# Nanobody mutations against a putative integron gene cassette protein

The target is a putative bacterial integron gene cassette protein.

Target sequence: MPAVSVQITRYVDDHFPGFVECVIVDALGATHTFVEKVPVVSAESLSAASTYPCSGEIECEICREWQDAEGLAFSNVRIESPWGVESTSGEAEFTVSSSQLRHAGPCV

Starting nanobody, numbered sequentially along the chain: EVQLVESGGGLVQAGGSLGLSCSASGLIVSLSKMGWYRQAPGKQREFVARIYVEGVILYADTVKGRFTISRDNAKNTVYLQMNSLKPEDTAVYYCSSIDPNGEKYWGQGTLVTVSS

All structures here are computed, and each outcome is a prediction from a modelled interface, not a measurement.

## The binding loops and their target contacts

What happens when the nanobody's glutamate 103 is mutated to arginine? The change is predicted to be neutral, so the starting design remains the parent. Neither side chain at this CDR3 position makes steady contact with the target, which may explain why reversing the charge matters little.

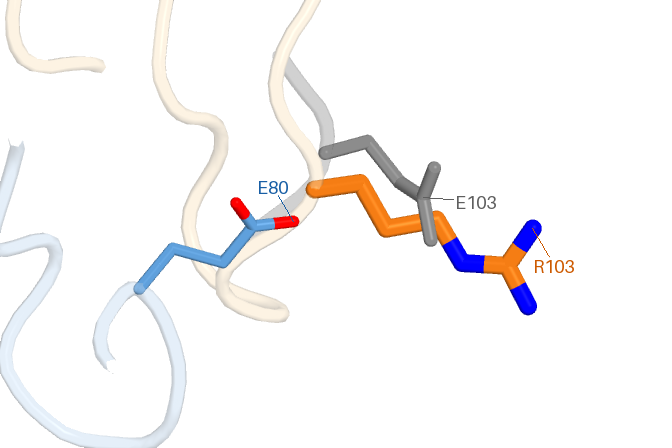
Glutamate 103 to arginine near target Glu80, with the old side chain gray, the new one orange and target residues blue. In every panel, a dashed line is a polar contact in that particular model; the text follows the consensus of the predictions, so the two can differ.

How does leucine 58 to valine fare? The calculation disfavors it. In CDR2, Leu58 rests against the target's Asp13, Phe19 and Val35. The shorter valine may reach this largely hydrophobic patch less well, but its binding pose is uncertain.

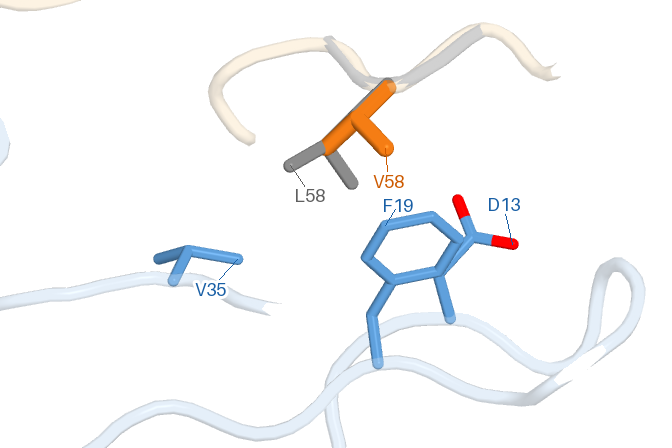
Leucine 58 to valine, laid onto the parent's pose, with target Asp13, Phe19 and Val35.

What about tyrosine 52 to valine, also in CDR2? It is predicted to be strongly deleterious. Tyr52 lies against the target's Phe19 and Lys37 and hydrogen-bonds to Glu36. Valine offers neither the ring nor the hydroxyl, and no reliable complex emerges.

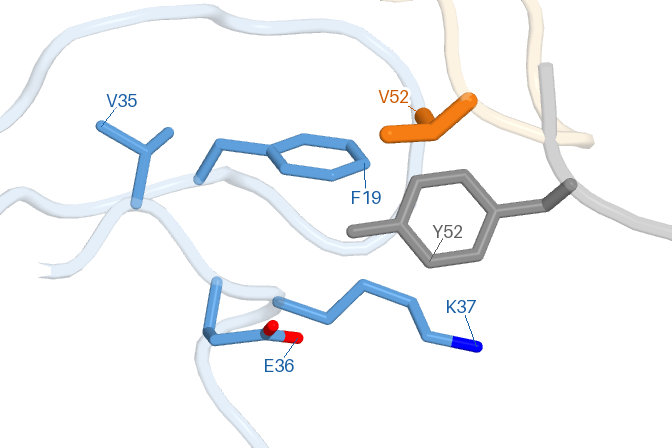
Tyrosine 52 to valine, with target Phe19, Val35, Glu36 and Lys37.

What does leucine 58 to threonine do? This variant is inferior by the score, and its placement is doubtful. Threonine is shorter and more polar than leucine, plausibly a poorer partner for the target's Phe19 and Val35.

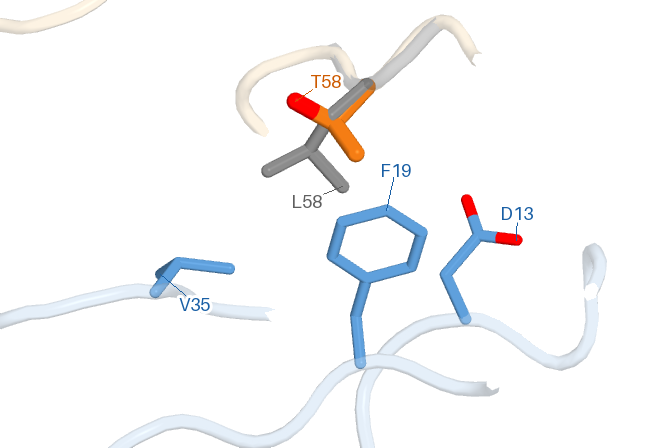
Leucine 58 to threonine, laid onto the parent's pose, with target Asp13, Phe19 and Val35.

How is valine 29 to phenylalanine, in CDR1, judged? It is heavily disfavored, with no dependable pose. Val29 has no steady target contact, so the contacts do not explain the result; the larger ring might disturb the loop itself.

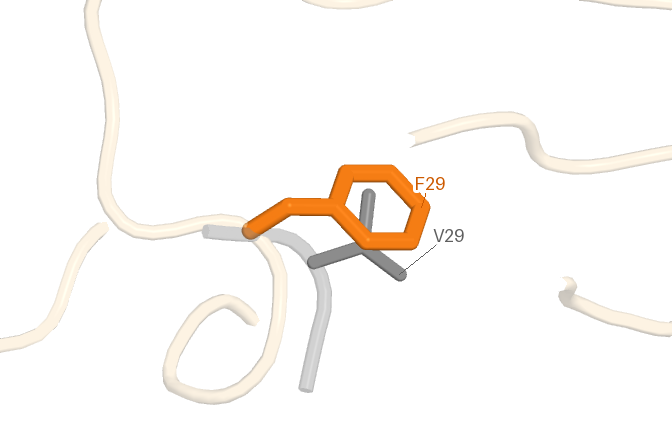
Valine 29 to phenylalanine, with no target residue close enough to draw.

What follows from pairing arginine 50 to methionine with leucine 58 to histidine? The pair is far inferior by the score, and the complex is poorly defined. In CDR2, Arg50 forms a salt bridge with the target's Glu36 and hydrogen-bonds to the Val35 backbone. Methionine cannot reproduce that, while histidine brings polarity to Leu58's hydrophobic patch. Either could be responsible.

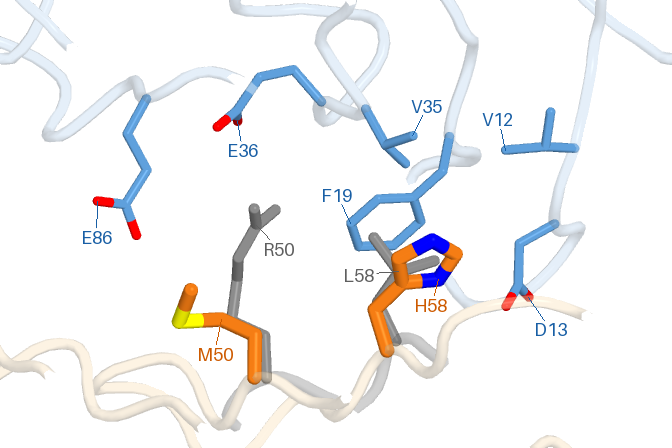
Arginine 50 to methionine and leucine 58 to histidine, with target Phe19, Val35, Glu36 and Glu86.

And arginine 50 to asparagine by itself? The calculation favors it, and this variant becomes the parent. Asn50 gives up both arginine contacts and only grazes the target's Glu86. In CDR3, however, Ile98 now meets the target's Glu80, and the Gly102 backbone hydrogen-bonds to Arg78. Removing the long arginine may let the nanobody settle differently.

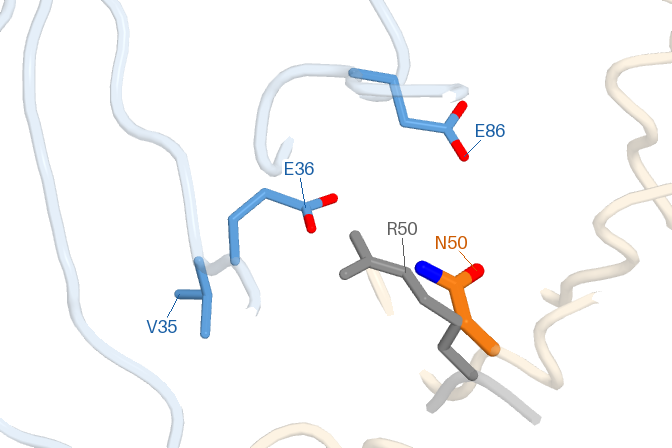
Arginine 50 to asparagine, with target Val35, Glu36 and Glu86.

## CDR3 and CDR2 on either side of the site

What is the effect of isoleucine 98 to alanine? It is predicted to be highly deleterious. Ile98 nestles against the target's Glu80, Gly84 and Glu86. Alanine's single methyl group probably leaves that space unfilled, though the variant yields no trustworthy pose.

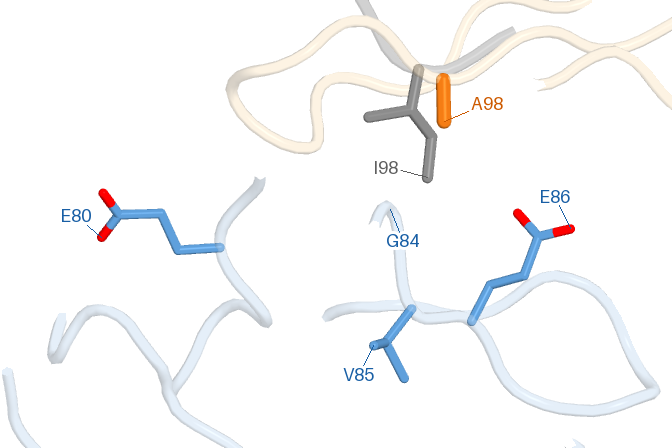
Isoleucine 98 to alanine, with target Glu80, Gly84, Val85 and Glu86.

How does leucine 58 to valine fare alongside Asn50? It is strongly disfavored. Leu58 here touches the target's Phe19 and Val35, and shortening it again leaves the docking uncertain. This parent seems to need leucine's reach.

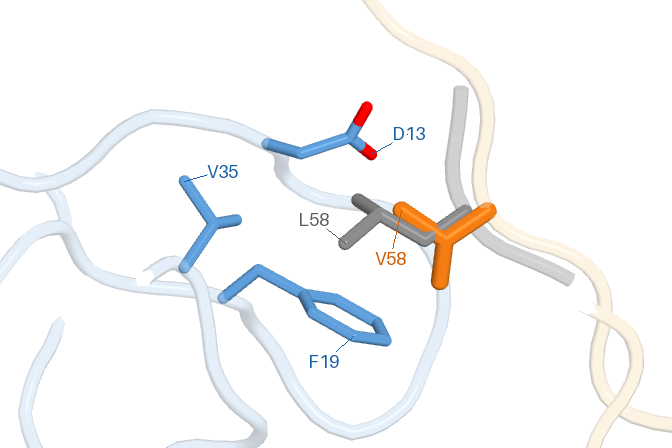
Leucine 58 to valine, with target Asp13, Phe19 and Val35.

What comes of isoleucine 57 to aspartate together with glutamate 103 to serine? By the score the variant is far inferior, and it lacks a convincing pose. Ile57, in CDR2, has no steady target contact, but in this parent Glu103 forms a salt bridge with the target's Arg78. Losing that bridge could matter, as could the new charge at 57.

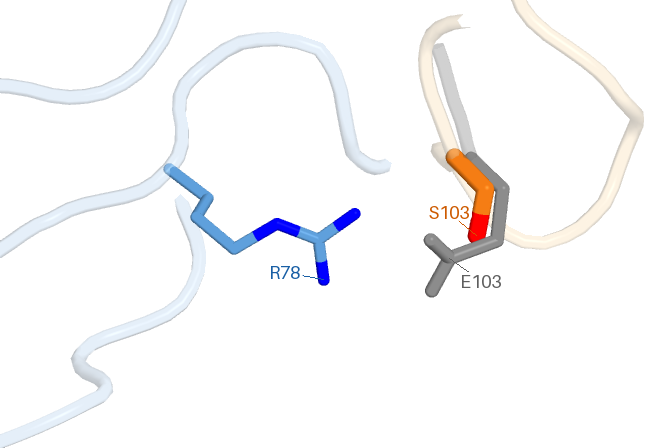
Glutamate 103 to serine, with target Arg78.

Where does leucine 58 to tryptophan lead? It is predicted to be deleterious. Tryptophan keeps contact with the target's Val35 but trades Phe19 for Val12. The nanobody also loses the Tyr52 hydrogen bond to target Glu36, the Ile98 contact with Glu80 and the Gly102 bond to Arg78, suggesting that the bulky ring shifts the whole binder.

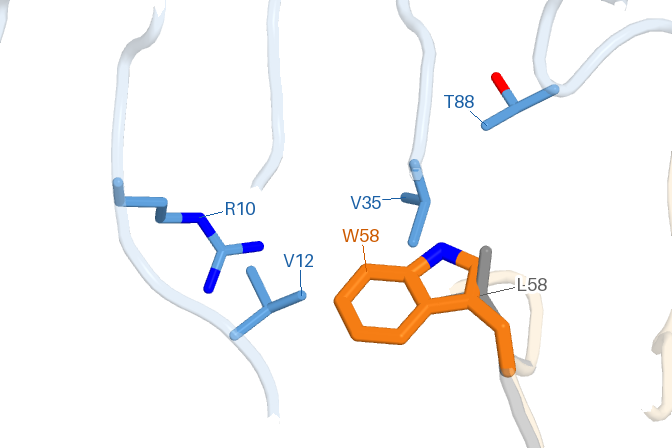
Leucine 58 to tryptophan, with the parent laid onto the new pose, beside target Arg10, Val12, Val35 and Thr88.

How does glycine 102 to phenylalanine compare? It is superior by the score and is carried forward. The backbone hydrogen bond to the target's Arg78 survives, and the ring lies against Glu80, Ser81 and Pro82, probably covering surface that glycine leaves bare. Aromatic rings often stack well on proline. Elsewhere, the nanobody's Ile57 backbone gains a hydrogen bond to target His15.

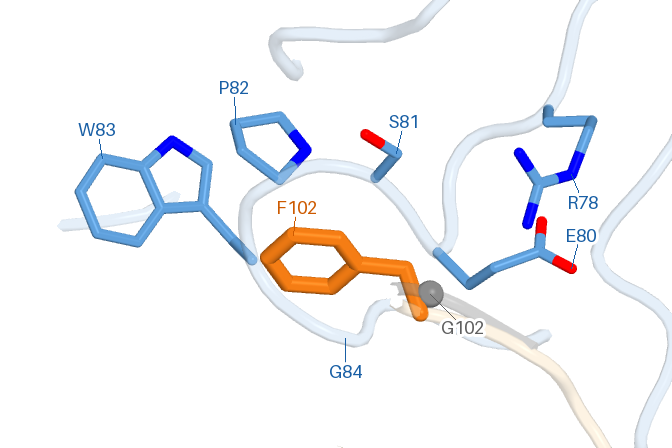
Glycine 102 to phenylalanine, with target Arg78, Glu80, Ser81 and Pro82.

What does the calculation make of leucine 58 to glutamate? It strongly disfavors the mutation and finds no secure placement. A carboxylate is likely a poor substitute for leucine against the target's Phe19 and Val35, especially with acidic Asp13 nearby.

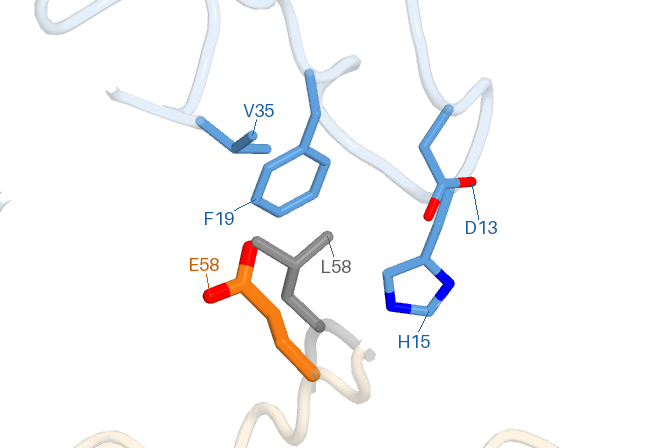
Leucine 58 to glutamate, with target Asp13, His15, Phe19 and Val35.

What if asparagine 50 to tyrosine is combined with isoleucine 98 to alanine? The prediction is strongly deleterious, with the pose unresolved. Asn50 has no steady contact to lose, whereas Ile98 touches the target's Glu80, Gly84 and Glu86. Ala98 was already strongly disfavored alone, so this says little about tyrosine.

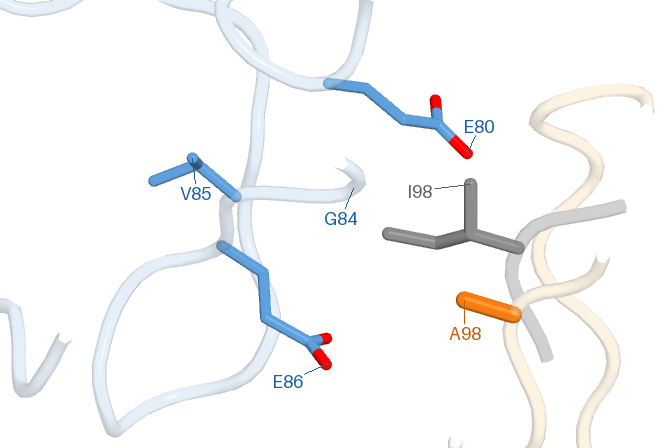
Isoleucine 98 to alanine, with target Glu80, Gly84, Val85 and Glu86.

## Around the target's Phe19, Lys37 and Glu86

How does tyrosine 52 to glutamine turn out? It is inferior by the score. Glutamine hydrogen-bonds to the target's Lys37 but gives up the Phe19 packing and the Glu36 bond; the nanobody's Ile57 also loses its link to target His15. Taken with the valine result, this suggests that tyrosine's ring and hydroxyl together suit the spot.

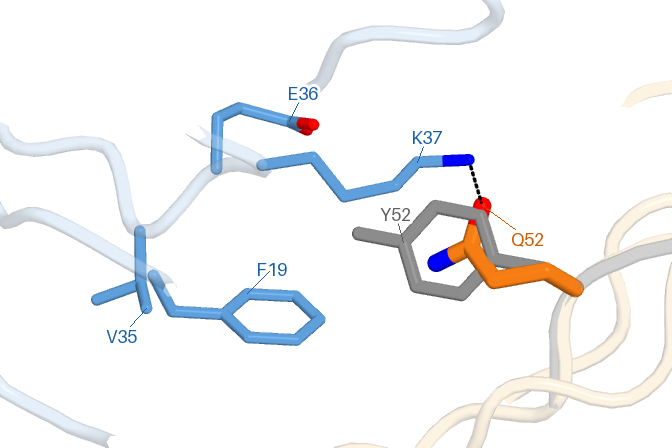
Tyrosine 52 to glutamine, with target Phe19, Val35, Glu36 and Lys37.

What about isoleucine 57 to serine with lysine 104 to asparagine? The pair is heavily disfavored, and its binding mode is unclear. Ile57 bonds to the target's His15 through its backbone, which serine retains. Lys104, in CDR3, forms a salt bridge with target Glu86 and touches Gly90. Losing that charge is a plausible cause, though neither mutation is tested alone.

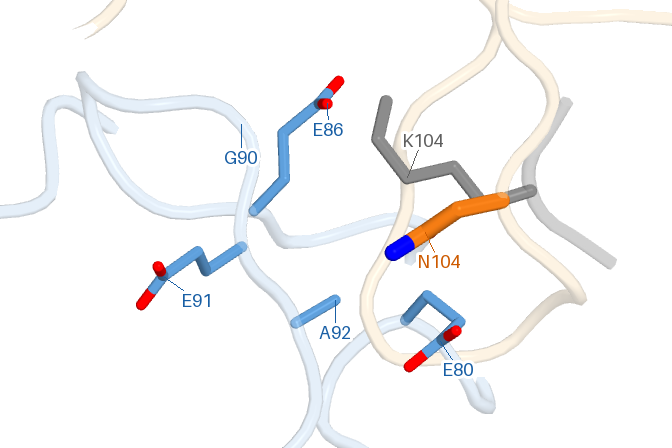
Lysine 104 to asparagine, laid onto the parent's pose, with target Glu80, Glu86 and Gly90.

What results from leucine 58 to phenylalanine? It is far inferior by the score, with no credible pose. Although hydrophobic, the rigid ring may be too bulky for leucine's place against the target's Phe19 and Val35, as tryptophan seems to be.

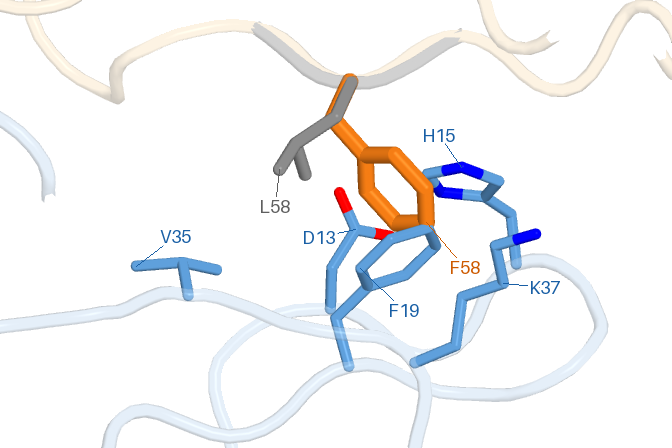
Leucine 58 to phenylalanine, laid onto the parent's pose, with target Asp13, Phe19 and Val35.

How do asparagine 50 to tyrosine and leucine 58 to valine fare together? They are predicted to be strongly beneficial, and the variant becomes the parent. Where Asn50 has no steady contact, Tyr50 lies against the target's Glu86 and hydrogen-bonds to the Ser87 backbone. Val58 keeps leucine's contacts with target Phe19 and Val35. In the nanobody's framework, Tyr37 gains contacts with target Ser87 and Thr88, and Phe47 with Val35, although Ile57 loses its bond to His15.

Valine was disfavored in earlier parents, so its effect appears to depend on context, perhaps by making room for tyrosine. Neither mutation is isolated in this parent, so the credit belongs to the pair.

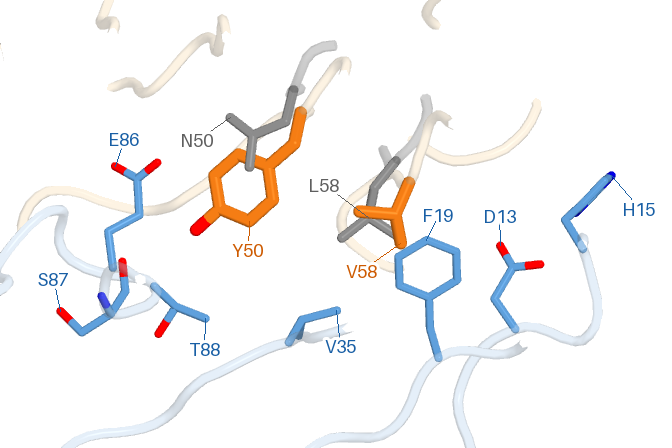
Asparagine 50 to tyrosine and leucine 58 to valine, with target Phe19, Val35, Glu86 and Ser87.

What does glutamate 54 to tryptophan bring? The calculation strongly disfavors it. Glu54, in CDR2, forms a salt bridge with the target's Lys37. Tryptophan removes the charge and adds bulk, either of which may explain why no dependable complex forms in the model.

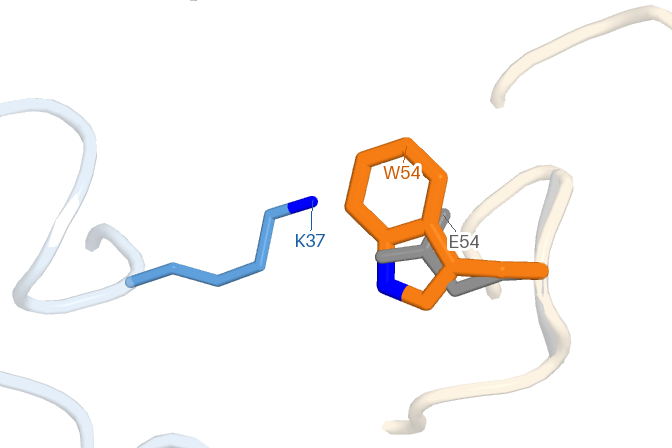
Glutamate 54 to tryptophan, laid onto the parent's pose, with target Lys37.

## The interface as a whole

The best design carries arginine 50 to tyrosine (by way of asparagine), leucine 58 to valine and glycine 102 to phenylalanine. It is far superior to the start by the score, and its interface is confidently predicted.

Its sequence is: EVQLVESGGGLVQAGGSLGLSCSASGLIVSLSKMGWYRQAPGKQREFVAYIYVEGVIVYADTVKGRFTISRDNAKNTVYLQMNSLKPEDTAVYYCSSIDPNFEKYWGQGTLVTVSS

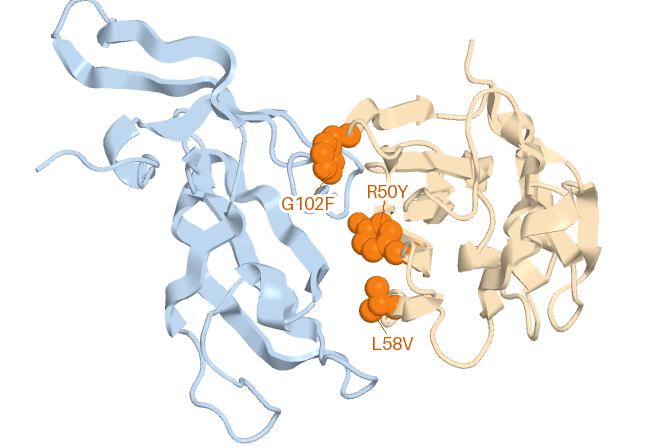
The final complex, with the target pale blue, the nanobody pale orange and side chains that differ from the start as orange spheres.

Against the target's Phe19, Val35, Glu36 and Lys37, the predictions favor a nanobody with tyrosine at 52, glutamate at 54 and a modest aliphatic side chain at 58: leucine, or valine when accompanied by Tyr50.

Along the target's stretch from Arg78 to Gly90, they favor isoleucine's bulk at 98, an aromatic ring at 102 and, together with Val58, tyrosine at 50. The nanobody's Lys33 and Lys104 supply positive charge to target Glu86, and its framework Tyr37 and Phe47 hold the loop around target Thr88. Framework Asp61 and Lys64 pair with target Arg10 and Asp13. Of these supporting residues, only Lys104 is mutated, and never alone.

The predictions argue against shrinking Ile98, replacing Tyr52 with valine or glutamine, placing polar, charged or aromatic side chains at 58, and introducing large rings at 29 or 54.